Student: What kind of surface does this minibinder cover?

Tutor: It covers a largely nonpolar patch, a helix face and its surroundings, on a thiamine pyrophosphate enzyme N-terminal TPP-binding domain-containing protein from Actinomycetes. Every structure and binding effect we discuss is a computed prediction, not an experimental finding.

Student: The target sequence is: MTTTAHALEAVDVAHHLCHELTSTGFGPFFGTPCGILAPLYRALDDHAGLLTVAREDNAVGIAAGAVLAGRHPVVLMQNSGLGQSVNALASLVEPYRLGMLLIVSLRGVDPDPTQENLVMGRLTEPLLAGLGVATTTLGRDQNLAEPVGWAADVVQRQGRTAALLVPPPLFGWNA

The 81-residue starting binder is: MSRIIIKVVVESVEGYIESQNEVIEKYKDKFSPGEVLLLLYYLFLFVAELIKAKVKDEKEREEALEELVDVAIEVIEEFLR

In silico complex, binder last:
Amino acid sequence: MTTTAHALEAVDVAHHLCHELTSTGFGPFFGTPCGILAPLYRALDDHAGLLTVAREDNAVGIAAGAVLAGRHPVVLMQNSGLGQSVNALASLVEPYRLGMLLIVSLRGVDPDPTQENLVMGRLTEPLLAGLGVATTTLGRDQNLAEPVGWAADVVQRQGRTAALLVPPPLFGWNA
Amino acid sequence: MSRIIIKVVVESVEGYIESQNEVIEKYKDKFSPGEVLLLLYYLFLFVAELIKAKVKDEKEREEALEELVDVAIEVIEEFLR
């Protein structure tokens, strides 16, 4: 009962976010493997298409190409991949004003106690702040149109990079 | 056939060339030729990913990617002339 009900709730939240992202004009979507984001990956693949890229820094570079082609791309990654993407964000995205949306899962942030993720859990927000990336953290009871509308204003209207931060339980993930 | 595949993904070969020229026009007076070529490389990578995602037949995909390389080289050669 609880596992099945929890899985259906996660699918509903993920489909709602997928709908808000696509209806607001975001795309294409570039994903890297992440358990926390898996329900969103499935929703995006079903409704808009998901381009899977093995490395997060490569996904940022490919998304920069999408910006140059007049699109509003989204790169989805675990926060460890953000650490690998610092150079692409600092040396390509920012200097050439190739603003994009990042969706970053927060491994190592409460309630995820996994030891190897704790440092990136603490570093994710300070790192994004240091890169000049505006952030907001998604909430379970939040109207998802609000953070997506905010992201569209930052990315699509202002040409800057924004990040939506995904707490571990948002899509039903358990450590 | 390859041009049709590029058309589906990027609207047309002409659309890709237009995107490349827009990058050149936007950045050529602000950045070195090498930096502009870097941006054209990232544009190429994006279109290549679209071809790989949209063209499922292996031979058609390889042909479309070869055409993409040819088009990219033509624009680069004109830019450097």

Taking that binder as the reference, should I worry that Y to V at position 42 with L to Y at position 43 might wreck binding?

Tutor: Yes, binding is predicted to worsen greatly. In the binder's second helix, Y42 rests against target G61 and L92, and L43 against target L68 and A69. The candidate has no reliable placement. Valine may leave a gap while tyrosine crowds the neighboring site, but their effects can't be separated.

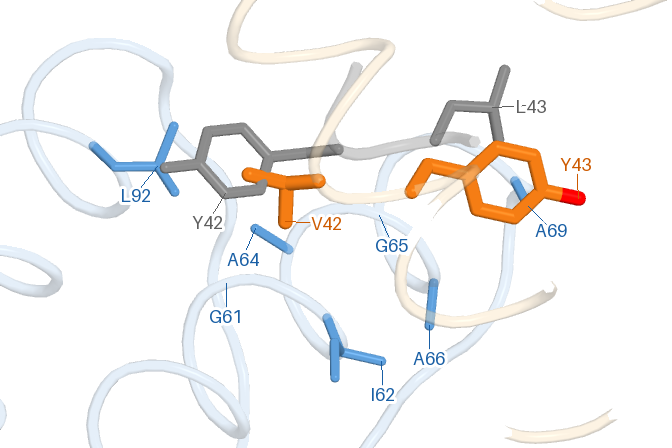
Y to V at position 42 and L to Y at position 43, overlaid on the reference pose near target G61, G65, A69 and L92, with old side chains gray, new ones orange and target residues blue. In every panel, a dashed line is a polar contact in that particular model; the text counts only contacts that most of the models share.

Student: Would a candidate with Y to W at position 27 and A to I at position 53 bind less well?

Tutor: Yes, far less well, by prediction. Y27, in the first helix, lies against target Y96 and hydrogen bonds to its backbone, while A53, in the second, grazes target L51. No convincing bound arrangement remains. Losing the hydroxyl or adding bulk at either site could be responsible.

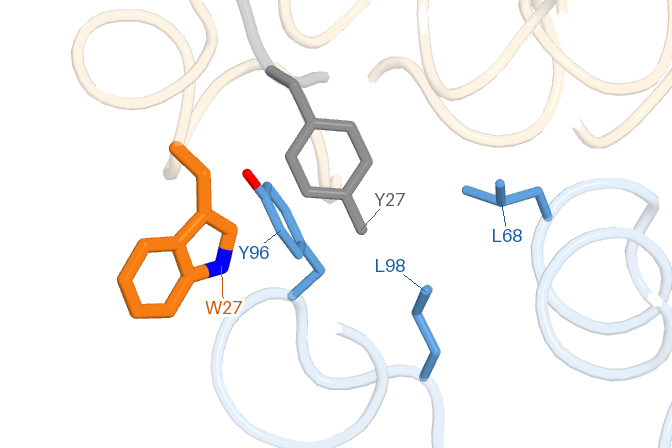
Y to W at position 27, overlaid on the reference pose beside target L68, Y96 and L98.

Student: Briefly, how does S to D at position 19 change binding?

Tutor: It erodes predicted binding, so the reference stays. Neither residue at this first-helix position touches the target steadily, and binder L45 gains contact with target I62. The contacts don't explain the decline.

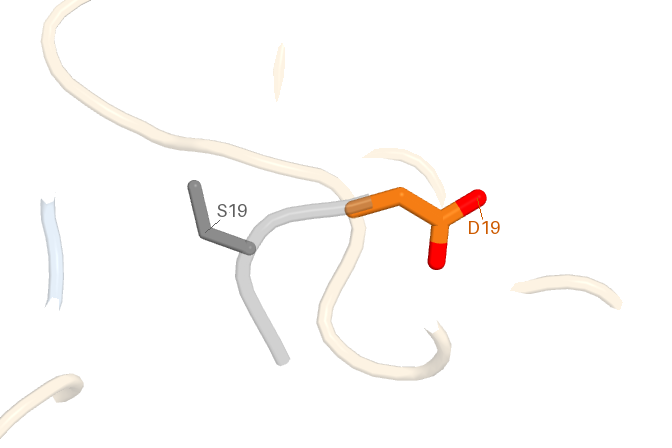
S to D at position 19, with no target residue near enough to draw.

Student: Could F to Y at position 31 give a tighter hold?

Tutor: Yes, a tighter hold is predicted, and this candidate becomes the reference. Either ring, in the loop between the first two helices, leans on target Y96. With tyrosine there, binder E35 also gains a hydrogen bond to Y96. The added hydroxyl may help organize this more polar edge while preserving aromatic packing.

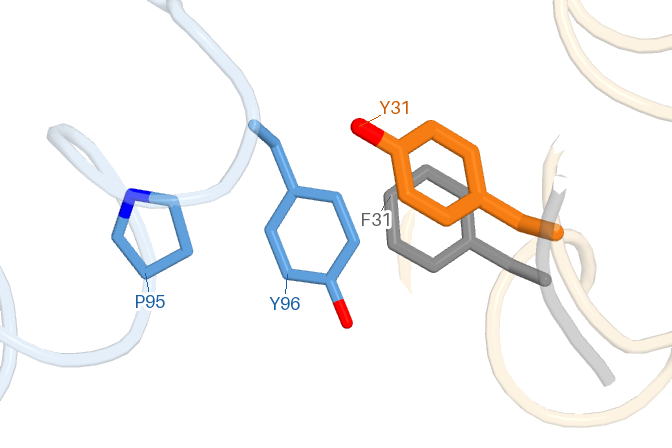
F to Y at position 31, beside target P95 and Y96.

Student: Does F to L at position 46 make the binder stickier?

Tutor: No, it is expected to be much less sticky. From the second helix, F46 reaches target P28, F30, I62, G65, A66 and A69. Leucine keeps only G65 and A66, the binder shifts, and its E35 loses the hydrogen bond to target Y96. The small glycine and alanines probably leave a hollow that a broad ring fills better.

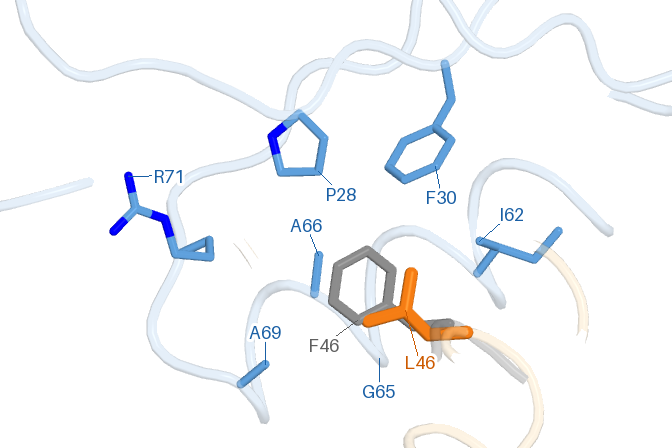
F to L at position 46, among target P28, F30, I62, G65, A66, A69 and R71.

Student: Does F to K at position 46 give the target a stronger partner?

Tutor: No, a far weaker one in the model. The ring's contacts around target F30 and I62 give way to an uncertain placement. Lysine would put a charge in a nonpolar hollow, and stripping water from that charge is probably costly.

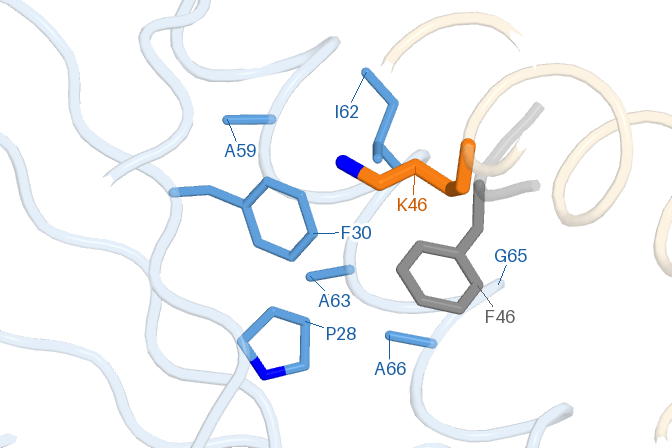
F to K at position 46, overlaid on the reference pose near target P28, F30, I62, G65 and A66.

Student: Should I be concerned about Y to M at position 42 together with F to G at position 46?

Tutor: Yes, predicted binding falls sharply. This removes both the ring against target G61 and L92 and the ring in the hollow, and the binder finds no dependable fit. Glycine offers no side chain and tends to destabilize helices, though methionine's share of the loss is unknown.

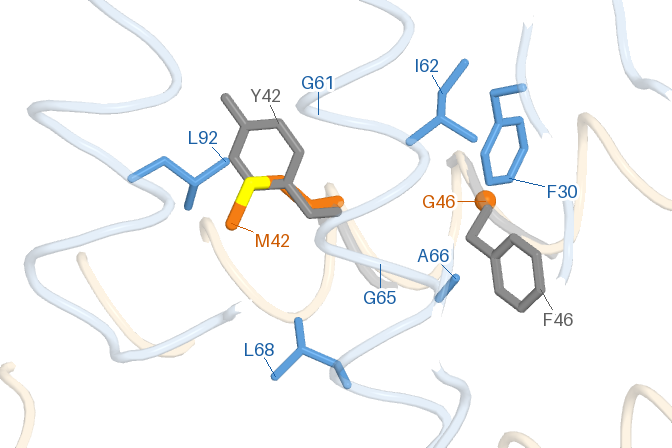
Y to M at position 42 and F to G at position 46, overlaid on the reference pose near target F30, G61, I62, G65 and L92.

Student: Would A to I at position 53, on its own, bind less well than the reference?

Tutor: Yes, it is computed to bind much less well. In the current reference, A53 sits against target L51; with isoleucine, the complex is uncertain. A side chain branching so near the backbone may fit poorly here. It could also account for the earlier loss alongside W27, leaving tryptophan's own effect unresolved.

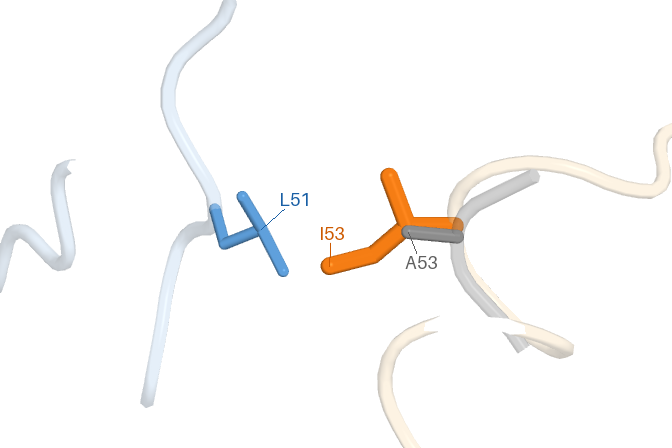
A to I at position 53, overlaid on the reference pose beside target L51.

Student: What does E to F at position 35 do?

Tutor: It severely erodes predicted binding. E35, early in the second helix, both touches and hydrogen bonds to target Y96. Phenylalanine touches target Y96 and L92 but cannot form that bond. Binder L45 gains target I62, while binder L39 loses target Y96 and binder A53 loses target L51. The new nonpolar contacts apparently don't repay those losses.

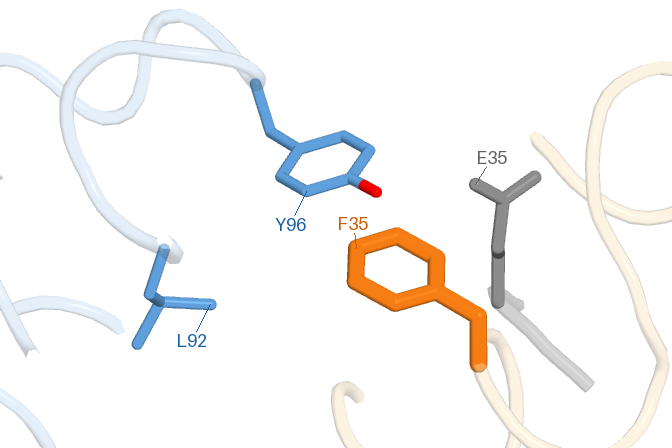
E to F at position 35, beside target L92 and Y96.

Student: Could V to M at position 23 plus Y to F at position 31 tighten the hold?

Tutor: No, the modelled hold is far looser. Methionine, like valine, meets target L68 from the first helix, and the ring at 31 still meets target Y96, so the contacts reveal little. Undoing the favorable tyrosine replacement plausibly contributes, and the longer methionine may too.

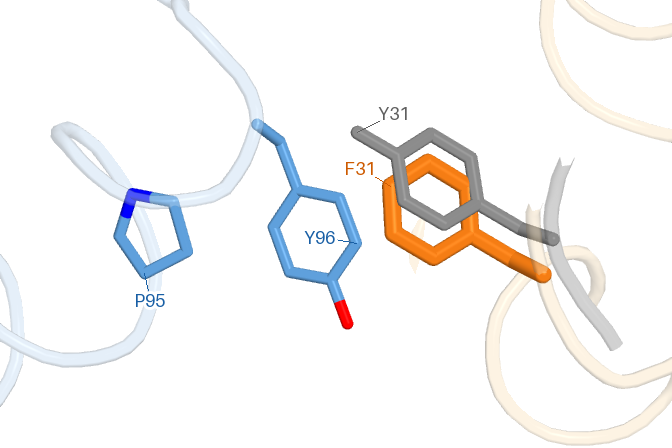
Y to F at position 31, beside target P95 and Y96.

Student: Is the binder stickier with E to D at position 35?

Tutor: No, far less sticky, according to the prediction. Glutamate hydrogen bonds to target Y96, whereas the aspartate candidate can't be placed with confidence. Aspartate keeps the charge but is one carbon shorter, which suggests that reach matters.

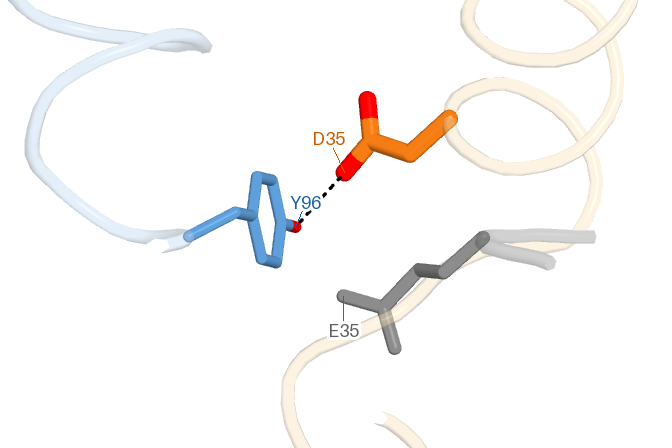
E to D at position 35, near target Y96.

Student: Can you tell me whether Y to V at position 31 makes a stronger partner?

Tutor: It makes a much weaker predicted partner. Valine still touches target Y96, as tyrosine does, so contact alone isn't sufficient. A small branched side chain probably can't match the broad surface of a ring, and it lacks the hydroxyl.

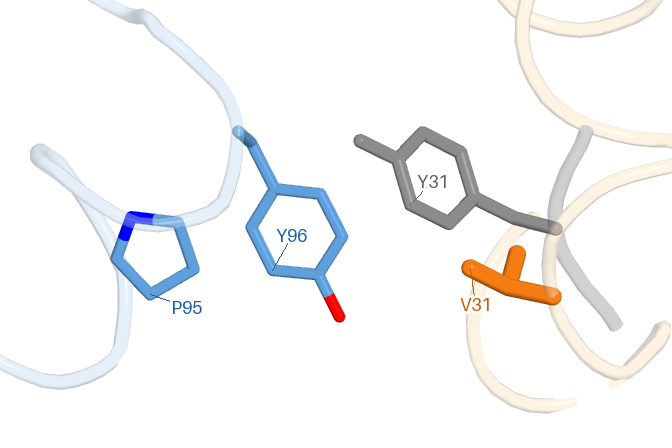
Y to V at position 31, next to target P95 and Y96.

Student: I'm worried Y to N at position 31 might spoil binding. Should I be?

Tutor: Yes, a large loss is predicted. Tyrosine lies against target Y96, but asparagine leaves no trustworthy binding arrangement. Polarity without the ring seems to be a poor substitute.

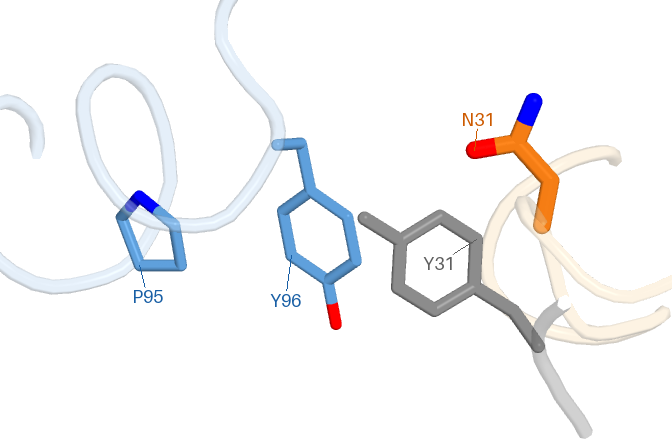
Y to N at position 31, overlaid on the reference pose near target P95 and Y96.

Student: Would L to E at position 39 with F to L at position 46 bind less well?

Tutor: Yes, far less well in the model. L39, in the second helix, bridges target L68 and Y96, and F46 fills the hollow by target F30. The candidate's position on the target is unresolved. Burying glutamate is probably unfavorable, but leucine at 46 is already damaging alone, so the cost of E39 is unclear.

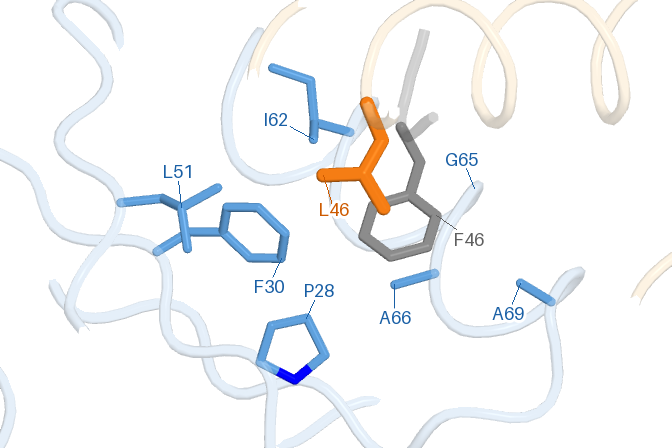
F to L at position 46, overlaid on the reference pose among target P28, F30, I62, G65, A66 and A69.

Student: How do S to D at position 19 and A to R at position 72 together change binding?

Tutor: They boost predicted binding, and both join Y31 in the new reference. S19 only brushes target A69, whereas D19 settles against it. Position 72, in the third helix, has no lasting target contact before or after, and binder A53 eases away from target L51. Since D19 alone is unfavorable in the starting design, its effect may depend on R72 or Y31. Arginine might act through the binder's own fold or charge balance, but neither replacement can take sole credit.

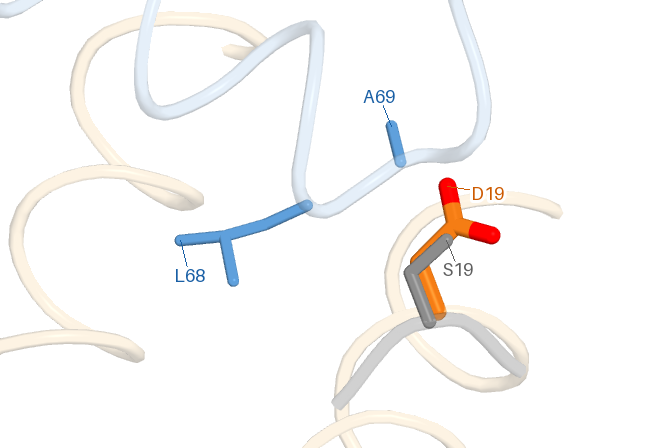
S to D at position 19, beside target L68 and A69.

Student: Could A to N at position 53 give a tighter hold?

Tutor: No, the predicted hold stays similar, and the reference keeps alanine. A53 now just skims target L51, while asparagine makes fuller contact without evident benefit. Something larger than alanine can therefore fit, so isoleucine's trouble may lie in its shape or in the earlier reference.

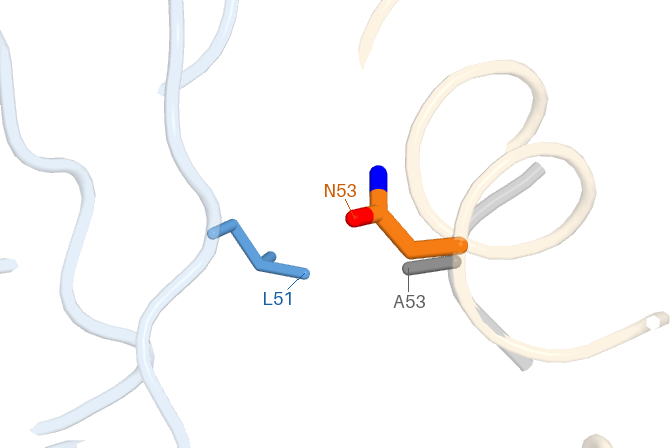
A to N at position 53, beside target L51.

Student: Does E to Q at position 35 make the binder stickier?

Tutor: No, it is predicted to be about equally sticky, so E35 stays. Glutamine preserves both the packing and the hydrogen bond with target Y96. Considered alongside aspartate and phenylalanine, this suggests that length and hydrogen bonding matter more than negative charge.

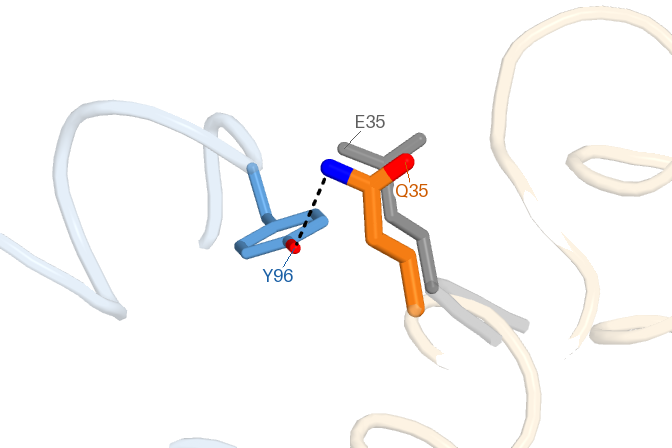
E to Q at position 35, beside target Y96.

Student: Which design comes out best overall?

Tutor: It is the one carrying S to D at position 19, F to Y at position 31 and A to R at position 72. It is predicted to bind far better than the start, with a confidently modelled interface.

Its sequence is: MSRIIIKVVVESVEGYIEDQNEVIEKYKDKYSPGEVLLLLYYLFLFVAELIKAKVKDEKEREEALEELVDVRIEVIEEFLR

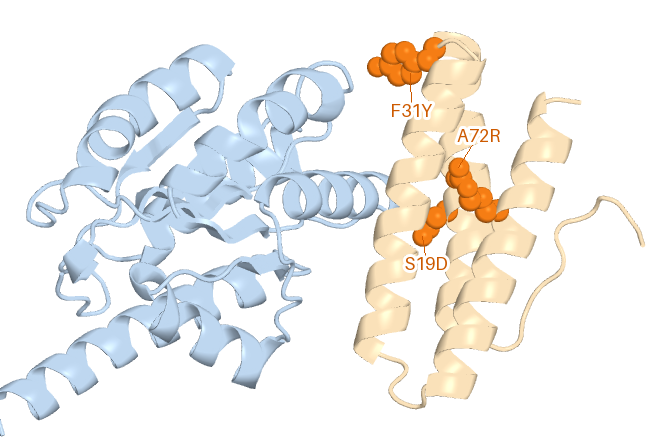
The whole final complex, with the target pale blue, the binder pale orange and the changed side chains D19, Y31 and R72 as orange spheres.

Student: So what does this target want from a binder?

Tutor: The predictions favor a nonpolar face on the binder's second helix, with the F46 ring filling the hollow around target F30, I62, G65 and A66. Binder Y42 covers target G61 and L92, while binder V23, L39 and L43 gather around target L68. These supporting residues change only in pairs of replacements, so their individual needs are less certain. Binder E49 also touches target I62 but goes untested.

At target Y96, the predictions favor tyrosine at binder position 31 and a long hydrogen-bonding side chain, glutamate or glutamine, at 35. D19 and R72 are supported only as a pair, and position 53 accepts alanine or asparagine.

They argue against shrinking or charging position 46, removing the ring at 31, putting a shorter or purely nonpolar side chain at 35, and placing isoleucine at 53.